Residue swaps in a minibinder against a DUF4440 domain-containing protein

Target, a DUF4440 domain-containing protein from Bacteroidota: MYCKDGMILPPGADIIKGREAIKQRWILPEGVSVPYHKITPTEISVKDNWAYDVGYYEGTSIKRNGDKVKFKGKYVIVWKKEDDDWKIYADAWNGIN

Starting binder: MKLSKEEFREVLSGLRTLASAYQYGKGDNKAFNKFFKLLLKVWGSDSEIEEENRKDTIKLFKKALSDKEFTESDSLYGPENIEVIKELVKILE

A model of the two together, with the target as the first chain:
């Protein structure tokens, strides 16, 4: 789903590039689940084979000890259409207290 | 079909959320692109969804609701989202 040279820009960390490194970043810790996740886009704009997508995310995670923790944040994603498929070129996000 | 602004926003959120669920949870690029492309077609409507896009949205939501790997998995996008999608189908029908 990411471009070959796609990247993520997580909060408080350096940029992570490449599909394998990005895939490892999205693996949930053992015993953790996310039973609820909602994405609410506020602006999407398409120009040729590029698009930007801005919005909010929120959800609930269940930690290994069973605790439910709510989270929310905001994101910007740059999409690129390659071979008629939309793929993530850049994905930046950070939390909202 | 003409929706309230709130209903329309929730339909857009549903399409976007399911796109991400198929992208990250299942790694199903074809399903992801179906949801995302439909989202782009519906985006920019003034709370009025054309009949073809409304029917396609219902079809995609129902397909997700019938997907046992999606509905019964403890994946990244889990069972609490299912009730939201069911309500969106009711709104669109």
């Amino acid at each position: 789903m990411y471009c070959k040279d796609g990247m993520i820009l997580p909060p408080g960390a350096d940029i992570i590039k490449g599909r394998e490194a990005i895939k490892q970043r999205w693996i949930l810790p053992e015993g953790v689940s996310v039973p609820y996740h909602k994405i609410t886009p506020t602006e999407i704009s398409v120009k040729d084979n590029w698009a930007y997508d801005v919005g909010y995310y929120e959800g609930t995670s269940i930690k290994r000890n069973g605790d439910k923790v709510k989270f929310k944040g905001k994101y910007v994603i740059v999409w690129k259409k390659e071979d008629d498929d939309w793929k993530i070129y850049a994905d930046a996000w950070n939390g909202i207290n | 079909m003409k929706l309230s602004k709130e209903e329309f926003r929730e339909v857009l959120s549903g399409l976007r959320t399911l796109a991400s669920a198929y992208q990250y949870g299942k790694g199903d690029n074809k399903a992801f692109n179906k949801f995302f492309k439909l989202l782009l077609k519906v985006w920019g409507s003034d709370s009025e969804i054309e009949e073809e896009n409304r029917k396609d949205t219902i079809k995609l939501f129902k397909k997700a609701l019938s997907d046992k790997e999606f509905t019964e998995s403890d994946s990244l996008y889990g069972p609490e989202n299912i009730e939201v999608i069911k309500e969106l189908v009711k709104i669109l029908e």

All structures and binding outcomes were predicted by computer, not measured.

1. The swaps were p.Ser20Tyr, p.Tyr24Lys and p.Pro79Val. Binder Ser20 had grazed target Ile39, Tyr24 had contacted target Tyr2 and Trp26, and Pro79 target Pro35. The predicted binding outlook was neutral, so the starting design remained the parent, or running best. Tyr20 gained packing against target His37 and Ile39, perhaps offsetting Lys24's loss of target Tyr2.

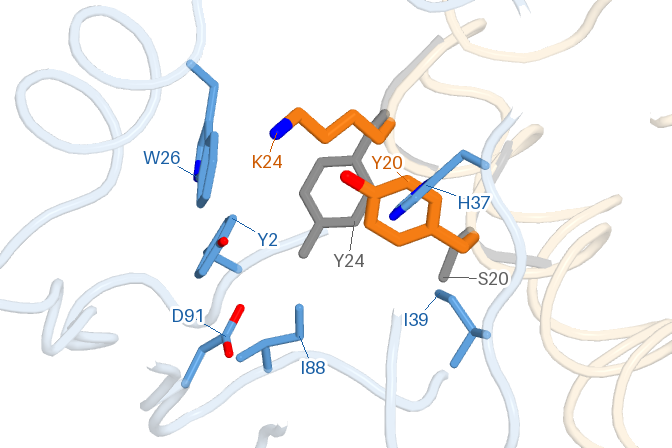
Swaps p.Tyr24Lys and p.Ser20Tyr (old side chains gray, new orange) near target Tyr2, Trp26, His37 and Ile39 (blue). In every panel, a dashed line is a polar contact in that particular model; the description keeps to bonds found in a majority of the models.

2. This round combined p.Glu10Trp, p.Ser20Gln and p.Phe36Val. Glu10 had formed a salt bridge with target Lys38, while Phe36 had rested against target Trp79 and Trp86. The change was predicted to hurt binding greatly. The bridge vanished, although Val36 still reached both tryptophans. Lost charge pairing and reduced hydrophobic bulk were plausible causes.

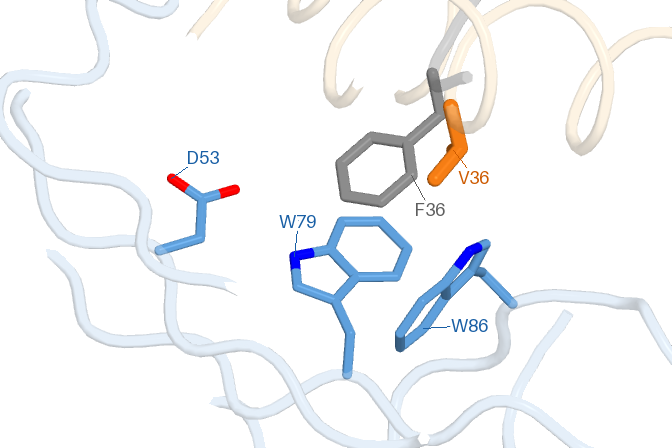
Swap p.Phe36Val beside target Trp79 and Trp86.

3. Before p.Thr17Phe, p.Gln23Val and p.Tyr77Ser, Thr17 had hydrogen-bonded to the target Ile39 backbone and Tyr77 to target His37, while Gln23 had touched target Met1. Predicted affinity was flagged as down. Val23 added contact with target Ile88, but both hydrogen bonds disappeared. Phenylalanine's lack of a hydroxyl may have mattered.

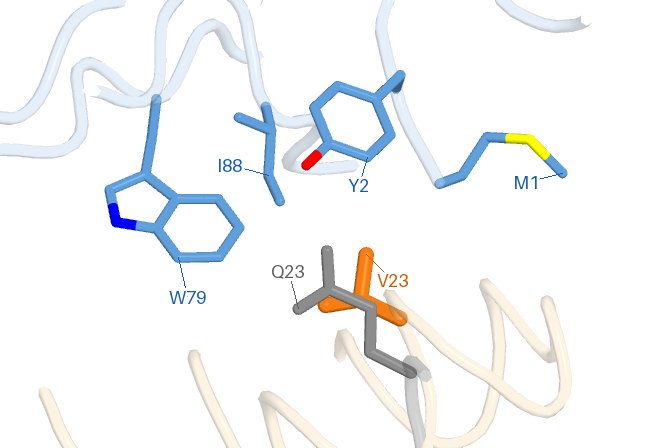
Swap p.Gln23Val near target Met1 and Ile88.

4. The swaps p.Arg16Asn, p.Lys37Leu and p.Glu80Asp replaced, respectively, the salt-bridge partners of target Asp53 and Asp84 and a neighbor of target Pro35 and Tyr36. The computed binding outlook was strongly negative. Asn16 hydrogen-bonded to target Asp53 and Tyr75, which apparently could not compensate for the lost bridges and Pro35 contact.

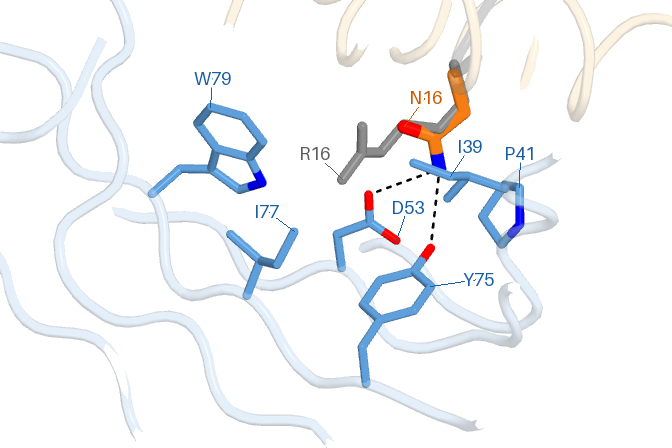
Swap p.Arg16Asn facing target Asp53 and Tyr75.

5. Next came p.Phe32Met, p.Leu76Asn and p.Tyr77Phe. Phe32, in helix 2, had contacted target Trp79 and Trp86; the loop pair had covered target Leu28, Val34 and His37. The change was predicted to help binding and entered the parent. Met32 kept target Trp79, binder Asn33 gained packing against target Trp86, and the loop contacts thinned. These contacts did not readily explain the gain.

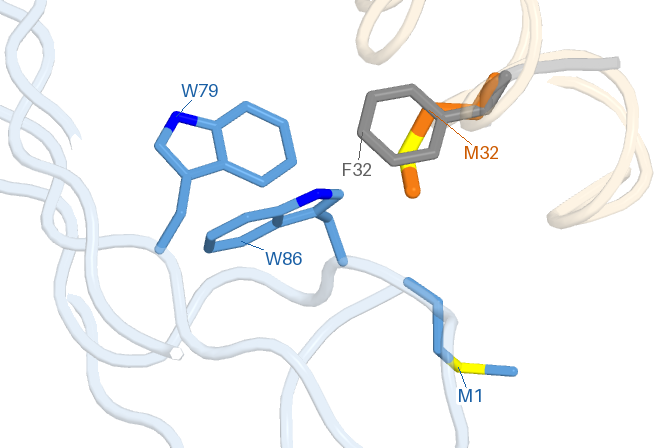
Swap p.Phe32Met beside target Trp79 and Trp86.

6. The round tested p.Glu10Gln, p.Met32Ile and p.Trp43Val. Glu10 had paired with target Lys38, Met32 had touched target Trp79, and Trp43 had lain along the target strand from Pro41 to Ile44, hydrogen-bonding to its backbone. Modelled affinity was sharply down. Gln10 held a hydrogen bond to Lys38, Ile32 shifted to target Met1, and Val43 made no stable contact. Losing the broad indole ring probably contributed.

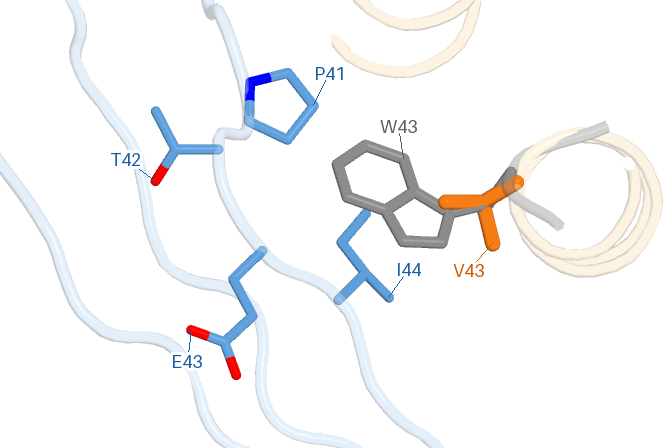
Swap p.Trp43Val along target Pro41 to Ile44.

7. The swaps were p.Gln23Met, p.Asn33Tyr, p.Phe36Leu and p.Asn76Trp. Asn33 had hydrogen-bonded to the target Trp86 backbone and Phe36 had met target Trp79 and Trp86; the others had made only glancing contacts. The predicted binding outlook was strongly negative. No reliable bound arrangement emerged, so contacts offered no explanation.

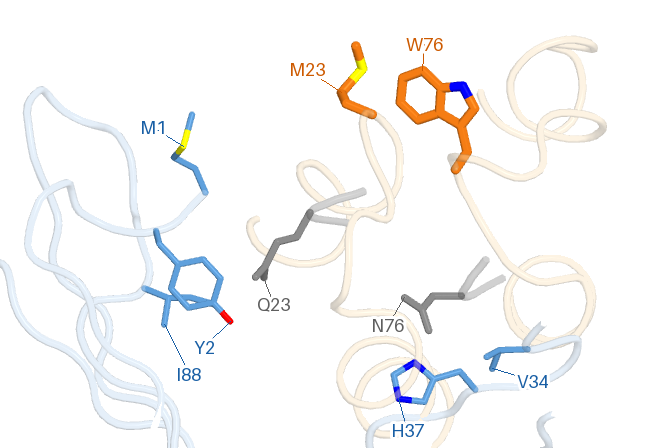
Swaps p.Gln23Met and p.Asn76Trp, overlaid on the parent's pose, near target Met1, Tyr2, Val34 and His37.

8. This round combined p.Thr17Ile, p.Leu39Ile, p.Phe77Leu and p.Asn81Ser. Thr17 had bonded to the target Ile39 backbone, binder Leu39 had leaned on target Ile44, and Asn81 on target Tyr36. The change was expected to hurt binding. Ile17 traded its hydrogen bond for packing, and Ser81 kept a bond to target His37 but left Tyr36. As in round 3, the missing threonine hydroxyl was a candidate cause.

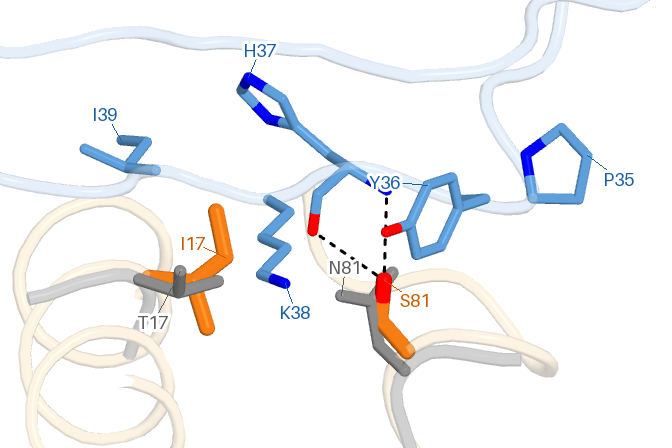
Swaps p.Thr17Ile and p.Asn81Ser along target Pro35 to Ile39.

9. The swaps p.Ser20Ala, p.Asn33Arg and p.Leu39Arg altered residues that had, respectively, grazed target His37 and Ile39, bonded to target Trp86 and contacted target Ile44. Predicted affinity was flagged as far lower. Arg33 gained a salt bridge with target Asp85 but lost the backbone bond, and Arg39 only skimmed Ile44. Long charged chains probably suited these sites poorly.

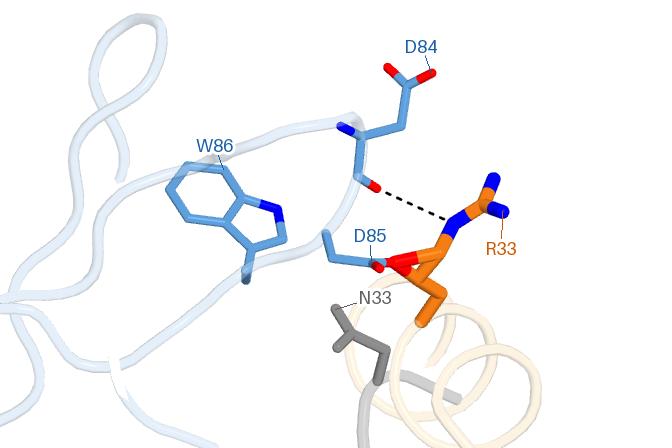
Swap p.Asn33Arg beside target Asp84, Asp85 and Trp86.

10. Next came p.Gly14Ile, p.Tyr24Glu, p.Asn29Asp and p.Asn33Gln. Gly14 had lacked stable contacts; Tyr24 had touched target Trp26, Asn29 target Met1 and Asp85, and Asn33 target Asp85 and Trp86. The computed binding outlook was neutral, and the parent stayed. Glu24 left Trp26 and Asp29 lost the Asp85 hydrogen bond, while Gln33 preserved asparagine's contacts, presumably because both are amides.

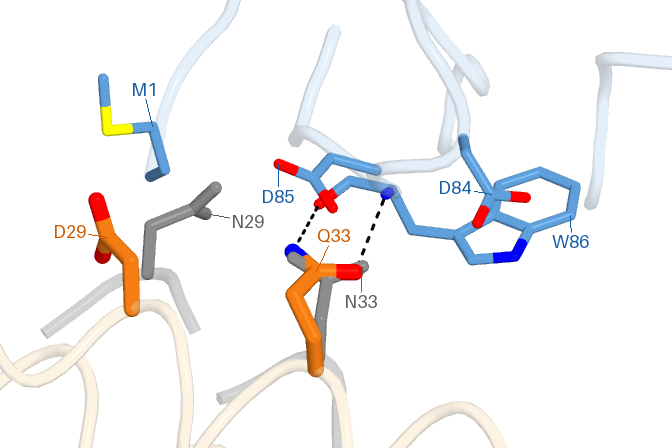
Swaps p.Asn33Gln and p.Asn29Asp near target Met1, Asp85 and Trp86.

11. The loop swaps were p.Tyr24Val, p.Ser75Leu and p.Asn76Glu. Tyr24 had touched target Trp26, and Ser75 had shared a backbone hydrogen bond with target Val34, which Asn76 had grazed. The change was predicted to be neutral for binding and was not kept. Glu76 took over the Val34 bond and engaged target His37, possibly balancing Val24's lost contact.

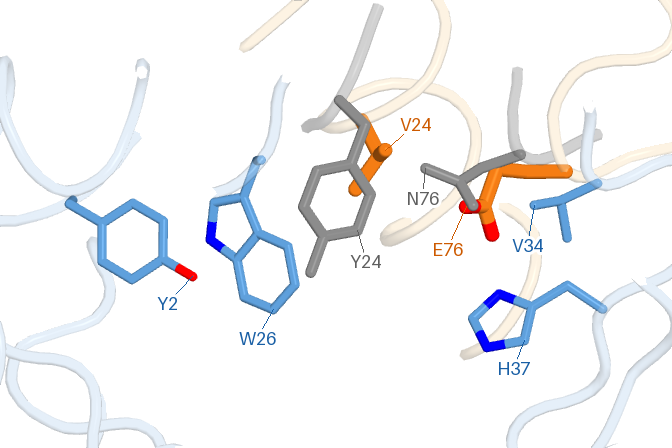
Swaps p.Asn76Glu and p.Tyr24Val near target Trp26, Val34 and His37.

12. The round tested p.Ser20Ile, p.Phe36Ala and p.Lys37Arg. Ser20 had grazed target Ile39, Phe36 had met target Trp79 and Trp86, and Lys37 target Asp84 and Trp86. Modelled affinity was steeply down. Arg37 kept the Asp84 bridge but approached the like-charged target Lys81, and Ala36 scarcely reached Trp86. Lost aromatic packing and repulsion were both plausible causes.

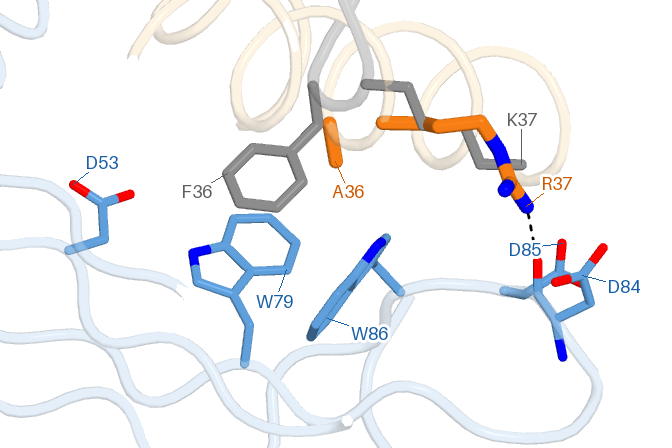
Swaps p.Lys37Arg and p.Phe36Ala near target Trp79, Asp84 and Trp86.

13. Before p.Asn33Gln, p.Asp74Gly and p.Ser75Asn, Asn33 had bonded to target Trp86, Asp74 had brushed target Ser33 and Val34, and Ser75 had bonded to that valine. The predicted binding outlook was positive, and the variant became the parent. Gln33 retained its contacts, and binder Asn76 acquired the Val34 backbone bond. Glycine's flexibility may have helped the loop settle, although no swap was isolated.

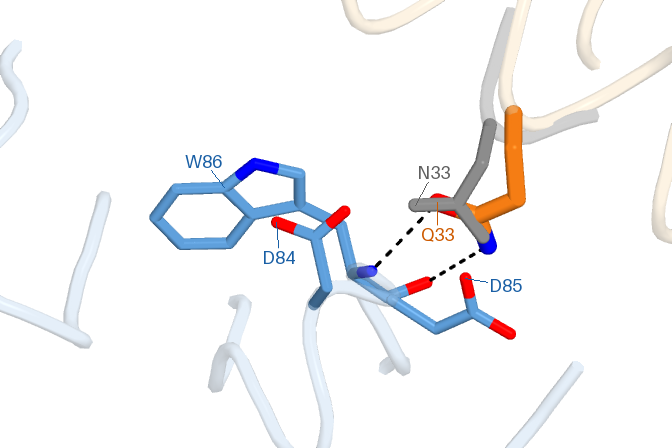
Swap p.Asn33Gln beside target Asp85 and Trp86.

14. This round combined p.Gln23Ile, p.Leu38Met, p.Ile82Val and p.Val84Glu. Only Gln23 had made a stable contact, a hydrogen bond to the target Met1 backbone. The change was predicted to help binding and was carried forward. Ile23 rested against target Tyr2, binder Glu84 packed against and hydrogen-bonded to target Tyr36, and the loop gained contacts with target Leu28 and Val34. This wider interface was a likely reason.

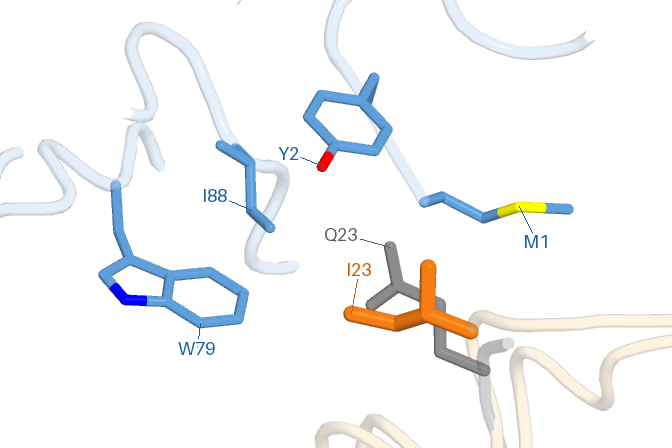
Swap p.Gln23Ile near target Met1 and Tyr2.

15. The swaps were p.Arg16Met, p.Phe36Trp and p.Lys37Val. Arg16 and Lys37 had paired with target Asp53 and Asp84, and Phe36 had met target Trp79 and Trp86. Predicted affinity was flagged as down. Trp36 kept both tryptophans and added target Ile44 and Asp53, but losing the salt bridges probably outweighed the extra packing.

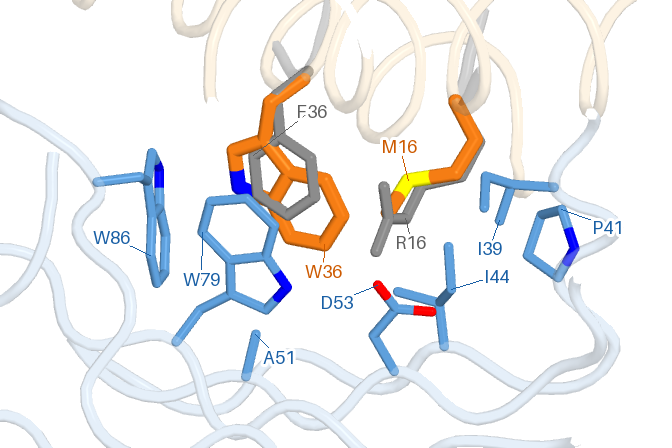
Swaps p.Arg16Met and p.Phe36Trp near target Ile44, Asp53, Trp79 and Trp86.

16. The round tested p.Phe36Gln, p.Lys37Ser and p.Glu84Arg. Phe36 and Lys37 had held those same partners, and binder Glu84 had engaged target Tyr36. The computed binding outlook was strongly negative. Gln36 kept only target Trp79, Ser37 lost the salt bridge, and Arg84 sat near the like-charged target Lys38. Each may have contributed.

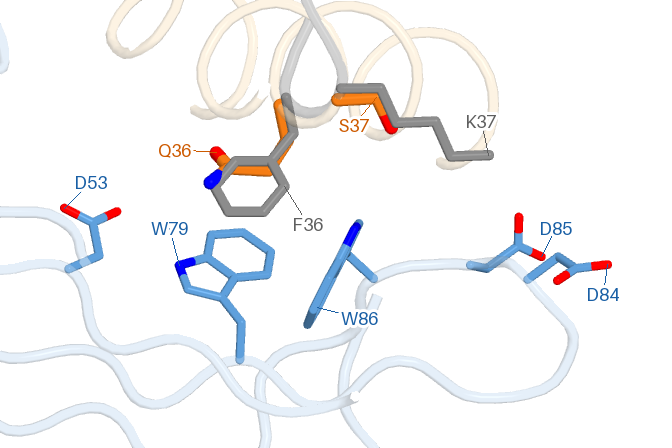
Swaps p.Phe36Gln and p.Lys37Ser near target Trp79, Asp84 and Trp86.

The best design carried the swaps of rounds 5, 13 and 14 and was predicted, with a confidently modelled interface, to bind far better than the start: MKLSKEEFREVLSGLRTLASAYIYGKGDNKAMQKFFKMLLKVWGSDSEIEEENRKDTIKLFKKALSDKEFTESGNNFGPENVEEIKELVKILE

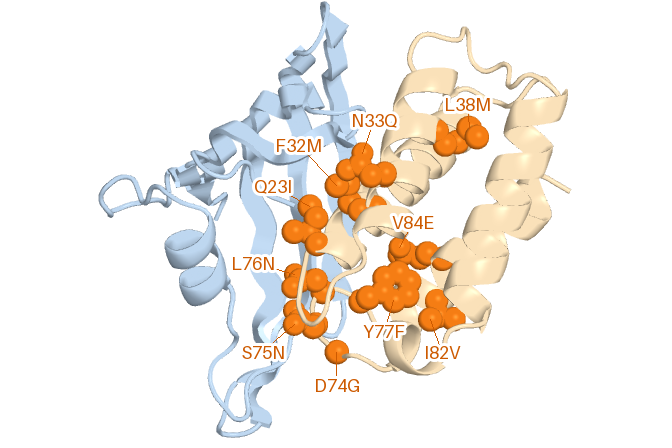
The final complex, with the target pale blue, the binder pale orange and side chains differing from the start as orange spheres.

Because swaps came in groups, preferences at single positions remained inferences. The predictions favored aromatic bulk at binder position 36, against target Trp79 and Trp86, with binder Leu39 and Trp43 covering the strand around target Ile44. They also favored complementary charges: binder Glu10, Arg16 and Lys37 opposite target Lys38, Asp53 and Asp84. A hydroxyl at binder position 17 and an amide at 33 suited the target's exposed backbone.

Binder position 24 and loop positions 74 to 77 tolerated variety. The favored design bonded its loop backbone to target Val34 and Pro35, and set binder Ile23 and Glu84 against target Tyr2 and Tyr36. The predictions disfavored variants that shrank binder residue 36 or 43, broke the salt bridges, put arginine or tyrosine at 33, or brought arginine near a target lysine.